Minibinder design against the Bacteroides DUF5043 domain-containing protein

Target sequence: MKKGTNTPFYIKAEDYDIDPFTVKDAHYAYIDSIYKVIINDAFGSYKGKMKGYELFIIISINSETGKISELYFDFPNQTPYTTVPVSVYREIETKLVGLKYTLTPLAKTLNYVYQWWAIEPK

Starting binder: GLLRLLVTVRVRVRDPDGKTHIEPMHFVFDVEDDSPETLRELALIAIDEIRKIPGVTPLPPITIAREKN

In silico complex, binder last:
């Protein structure tokens, strides 16, 4: 196995605060609403075919600027997402890359931040 | 060398009286690379561990960060 230790450890919360967005629930609700609007608009009529299937979006956040620098899409096995034109995904990427989010001061202790979002287009 | 990655998942915890609160759970992994596939696997491992805990519900997003040297 090429991976290191896969056994999770608890770390006391006071020792690490590594989530640059975790300050308030309202902040996460705001981000979620932006993603849903962009994704739902891009999927358009394809939304009906996606019922019961989540799109995984992995975003890379620059820990100094708070800007989304990269975005990746991931599909579960046996997924209808492979039947959707590439242009839908390109539109989502174009609208999301470069968005800037407010970071906590603790982001300065990090090399980078990835966030994994699961969103069903509806 | 190994990379140390910190995975944070916000969870909703329901106590016996039905009240809920949100708190972070942190996991530490030492891995050989931080490819997207590796990060996905760590996220799934963290979620699987949380799902073993009665009364605890994981909330999106899953945050993965690499500590500075």

The structures and all effects on binding described here came from a model's predictions of the interface, and none was measured.

Round 1 tried L6F+R10F+K68E, which came out far behind the starting binder in the prediction. Binder R10 had formed a salt bridge with target D25, which phenylalanine cannot do, and K68 had lain against target T109, L110 and N111. L6 had only grazed the target. The model could not place the variant reliably, so its new contacts were unknown.

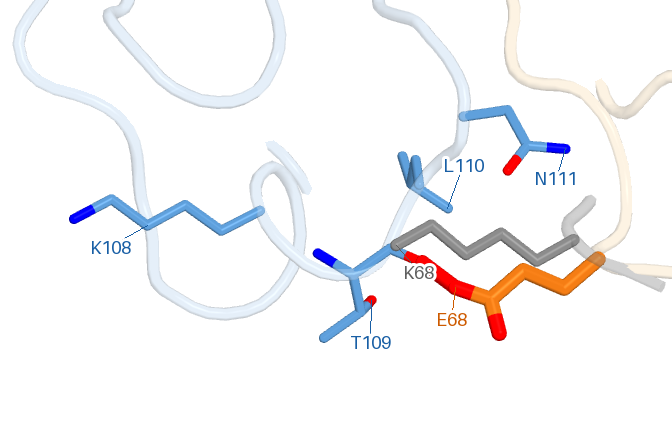
K68E beside target K108 to N111, with the old side chain gray, the new one orange and target residues blue. In every panel, a dashed line is a polar contact in that particular model; the discussion ignores those that don't recur across predictions.

In round 2, L3I+H26R+D34N was much more likely to bind, by the model, and became the best design so far. On the binder's second strand, H26 had only brushed the target, whereas R26 hydrogen-bonded to the backbone of target P20, perhaps thanks to its longer reach. Loop residue 34 moved its hydrogen bond and packing from target Y112 to Y114, and I3 made little contact. Binder L39, L44 and I45 also gained packing on target I58, W116 and M1, respectively. No single mutation could be credited.

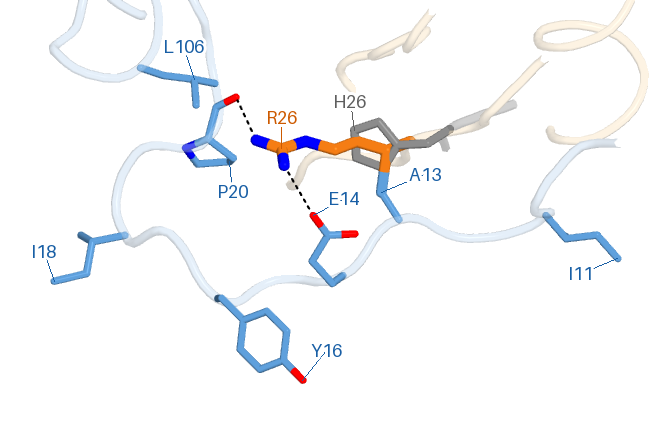
H26R among target I11, A13, Y16, I18 and P20.

Round 3, R26L+K68S, fell far behind the round 2 design in the prediction. L26 exchanged the hydrogen bond to target P20 for packing on F9 and I11. Near the binder's C-terminus, S68 still made hydrogen bonds but lost lysine's salt bridge with target E64 and much of its packing. The shorter, uncharged side chains may have been poor substitutes.

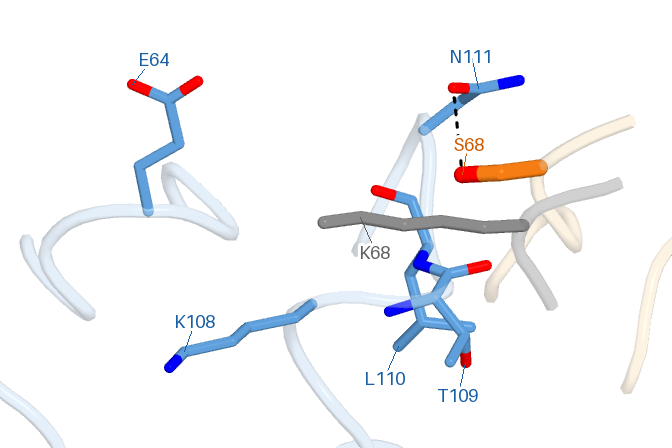
K68S with target E64 and K108 to N111.

The model rated R40P+E41D+I62A, in round 4, much less likely to bind than the best design so far. Binder R40, on the helix, had paired with target D74 and packed on F56 and W116, E41 had touched target M1, and I62 had made backbone hydrogen bonding and packing contact with W116. None of the replacements kept a steady contact, and the binder docked differently. Proline may also have disrupted the helix.

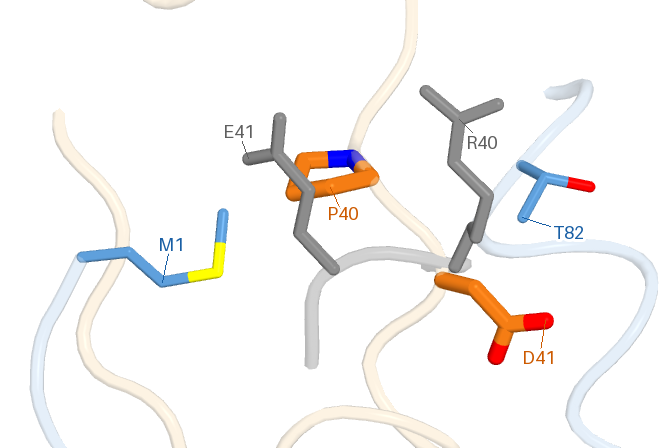
R40P and E41D near target M1 and T82, with the old binder overlaid on the new pose.

With R26Y+D33Y, round 5 came out behind in the prediction. Y26 made backbone hydrogen bonding contact with target I11 and packed on A13 and I18, but gave up the bond to P20, and the binder's helix let go of target M1. Position 33 had no steady contact in either form. The added aromatic packing apparently did not cover the losses.

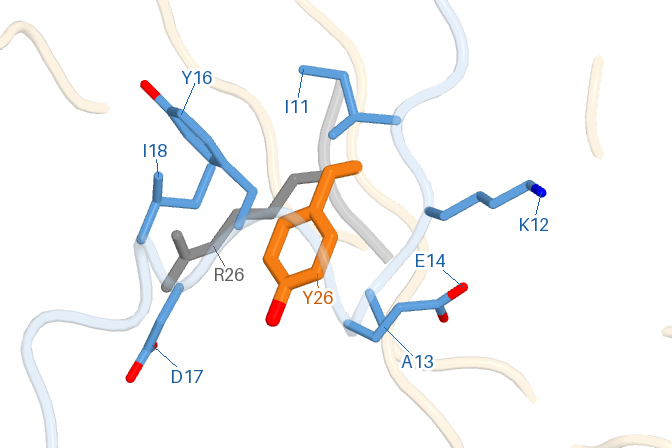
R26Y beside target I11, A13, Y16 and I18.

Round 6 brought E37R+R40V and a large drop in the predicted likelihood of binding. Position 37 stayed clear of the target. V40 touched target I58 in place of F56, D74 and W116. A short, neutral side chain cannot pair with D74, which plausibly contributed.

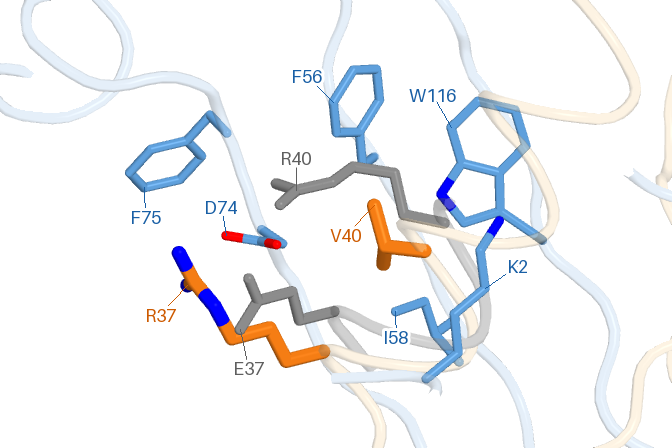
R40V and E37R with target K2, F56, I58, D74 and W116.

R10N+A43M+P61I, in round 7, also landed far behind in the prediction. N10 lost the salt bridge with target D25 and the packing on F21 and Y28. On the helix, M43 met target I58 and Y114 instead of W116, while loop residue I61 kept target Q115 but lost Y28 and W117. The binder shifted, and its R40 lost packing on target F56 and D74, suggesting an effect well beyond the mutated sites.

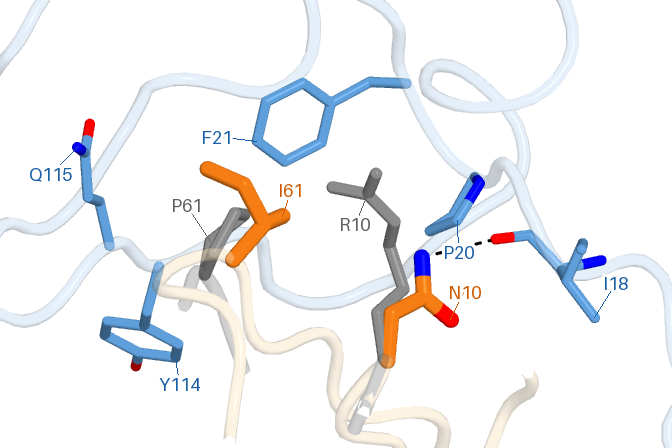
P61I and R10N near target P20, F21, Y114 and Q115, with the old binder overlaid on the new pose.

Round 8 tested R10K+M25R+R66Y, which the model found less likely to bind than the best design so far. K10 kept the positive charge but not the salt bridge with target D25, so charge alone seemed insufficient there. Y66 preserved the backbone hydrogen bonds to target N111 and Y112 and packed on both. Position 25 had no steady contact before or after.

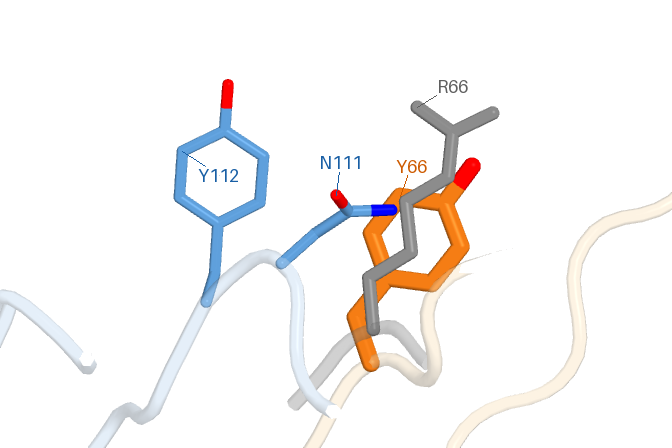
R66Y against target N111 and Y112.

In round 9, the prediction put L39Y+R66Q far behind. Y39 packed on target I58 and Y114, as leucine had. Q66 kept its backbone pairing and traded packing on target Y112 for a hydrogen bond to N111. Binder N34 lost its hydrogen bond to Y114, possibly through crowding by the larger Y39, but these modest changes did not fully explain the drop.

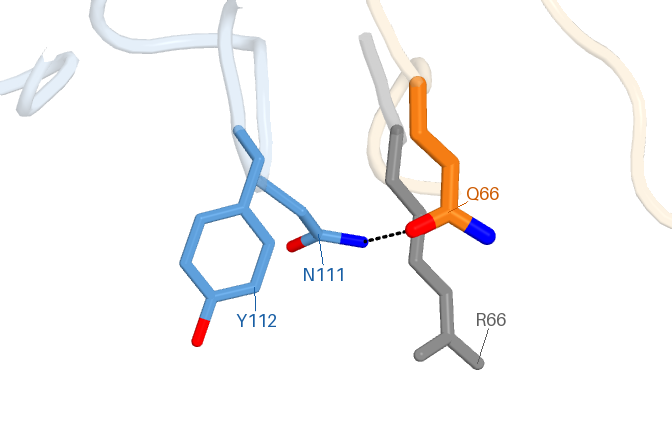
R66Q against target N111 and Y112.

Round 10's L39Y+I62K+K68L was much less likely to bind, by the model. No dependable complex emerged. The mutations put a charge where I62 had packed on target W116, removed the charge that had paired with target E64, and enlarged the residue facing target I58 and Y114. Any of these could have mattered.

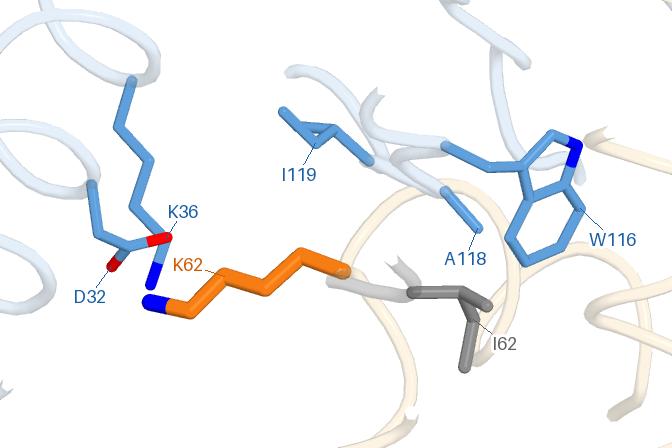
I62K near target W116 and A118, with the variant overlaid on the earlier design's pose.

L5I+F29L+K68Y came out far behind in the prediction for round 11. On the binder's strands, I5 remained marginal and L29 gained packing on target F9. Y68 still lay along target T109 to N111 but lost the salt bridge with E64 and the hydrogen bond to the K108 backbone, suggesting that bulk could not replace lysine's amine. Binder N34, L39 and R40 also lost contacts.

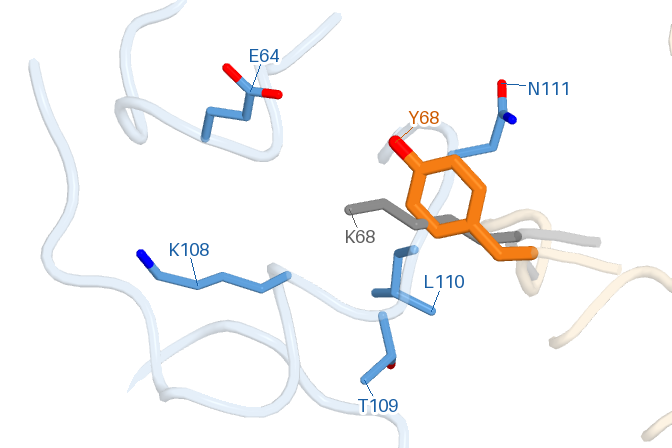
K68Y with target E64 and K108 to N111.

For round 12, R26G+I62Q+R66E, the modelled likelihood of binding fell steeply. The binder found no reliable placement. Glycine removed the side chain that had reached target P20, glutamine put a polar group by target W116, and glutamate reversed the charge by target Y112. Their effects could not be separated.

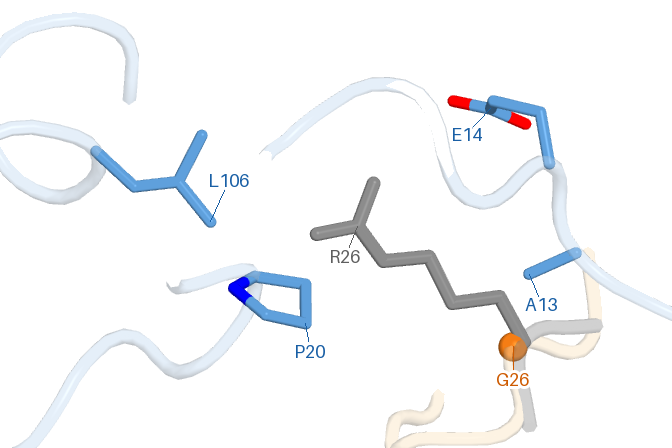
R26G near target A13, E14 and P20, with the variant overlaid on the earlier design's pose.

Round 13, I53V+P60L, came out ahead in the prediction and replaced the round 2 design as the best design so far. Loop residue 53 stayed off the target. P60 had made no steady contact, but L60 packed on target W116 and A118, and binder F27 gained packing on target Y10. Extra hydrophobic cover on W116 was a plausible reason, although P60L was never tested alone.

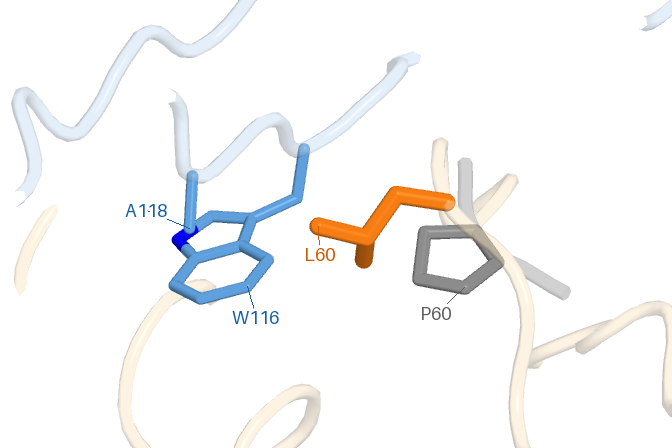
P60L beside target W116 and A118.

In round 14, F27Y+V28P finished about level with the round 13 design in the prediction and was not kept. On the second strand, Y27 stayed on target Y10 while moving from P8 to F9. P28 packed on target F9 and I11, which valine had only skimmed. This stretch of the target seemed to accept alternative packing.

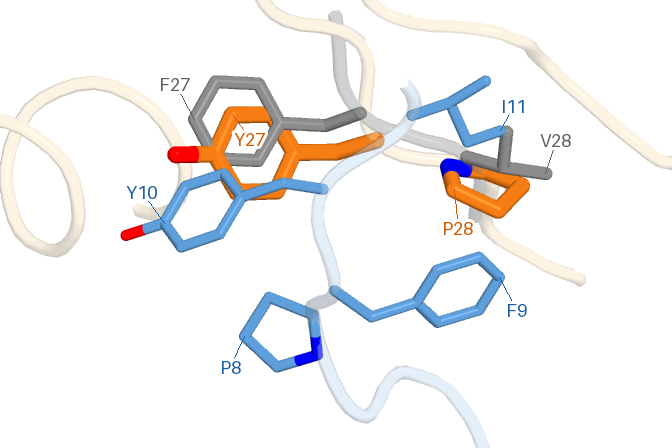
V28P and F27Y along target P8 to I11.

The model found F27Y+I62V, in round 15, about as likely to bind as the best design so far, which stayed in place. Y27 behaved as before. V62 retained both backbone hydrogen bonding and packing with target W116, probably because valine, like isoleucine, is hydrophobic and suits a strand.

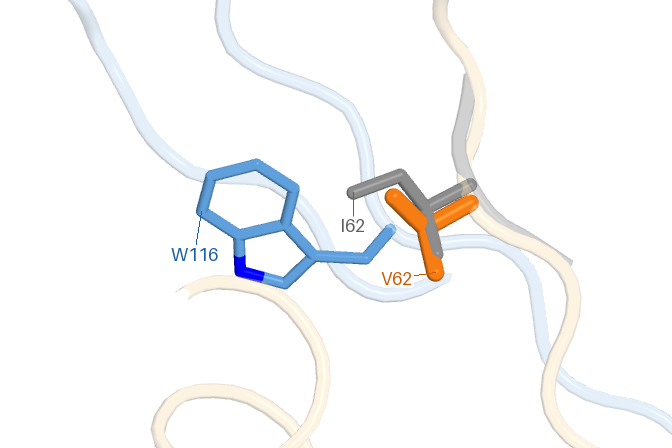
I62V against target W116.

Round 16, P36E+L60Y, made little difference to the prediction and was set aside. On the helix, E36 kept proline's packing on target I58 and Y72 but brought a negative charge close to target D74. Y60 covered target W116 and A118 as leucine had. Both may have been tolerated, or their effects may have cancelled.

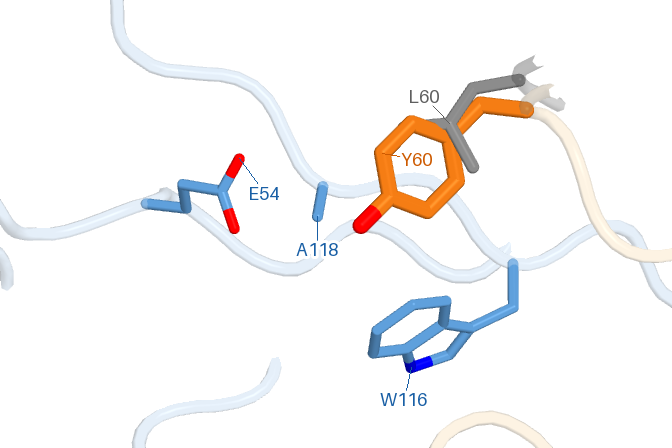
L60Y with target E54, W116 and A118.

Round 17 tried F27H+V28L+P61D, which was far less likely to bind, by the model. H27 kept target Y10 but lost P8, and L28 packed on target I11 and Y16. D61 touched target Y28 instead of Q115 and W117. A charged residue may have suited that largely aromatic patch poorly, though the other mutations could have contributed.

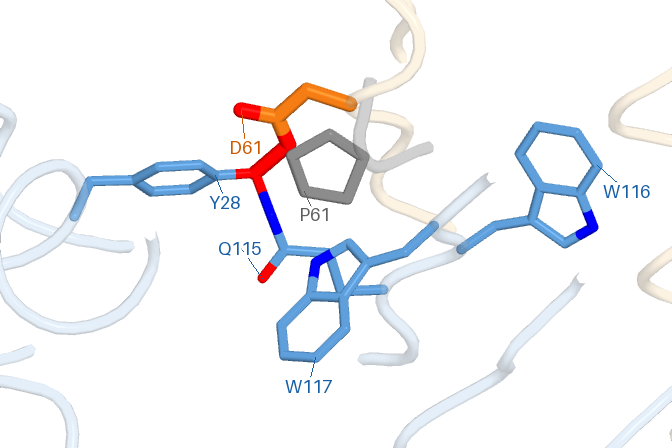
P61D near target Y28 and Q115 to W117.

The round 13 design was the best overall, far ahead of the start in the prediction, and carried L3I+H26R+D34N+I53V+P60L.

Final binder: GLIRLLVTVRVRVRDPDGKTHIEPMRFVFDVEDNSPETLRELALIAIDEIRKVPGVTPLLPITIAREKN

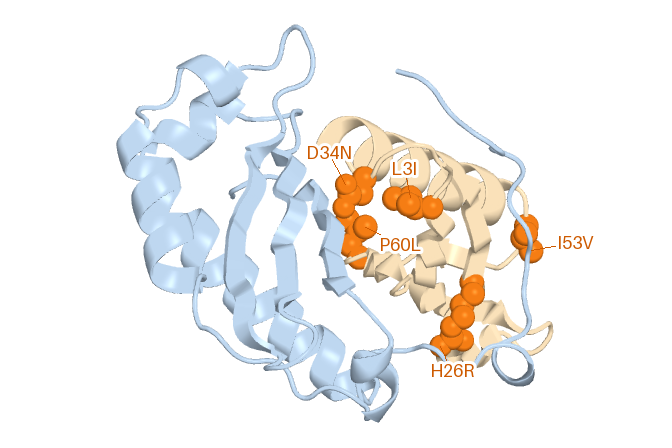
The final complex, with the target pale blue, the binder pale orange and side chains that differ from the start as orange spheres.

The predictions favored a binder whose strand at 62 to 66 paired with the backbone of target N111 to W116. They also favored hydrophobic cover on target W116 from binder A43, L44, I47, L60 and I62, with tyrosine tolerated at 60 and valine at 62. Binder P61 rested on target W117, L39 on I58 and Y114, and an aromatic residue at 27 on Y10.

Among polar positions, the favored design had binder R40 pairing with target D74, N34 hydrogen-bonding to Y114, and R26 reaching the target's D19 and P20 loop, where it finally formed a salt bridge with D19. Binder R10 lay against target Y28, and K68 along K108 to N111.

The model disfavored variants that replaced R10, R26, R40, P61, R66 or K68, put tyrosine at 39, or put alanine or a polar residue at 62. Because mutations always came in combinations, these were warnings rather than proven individual effects.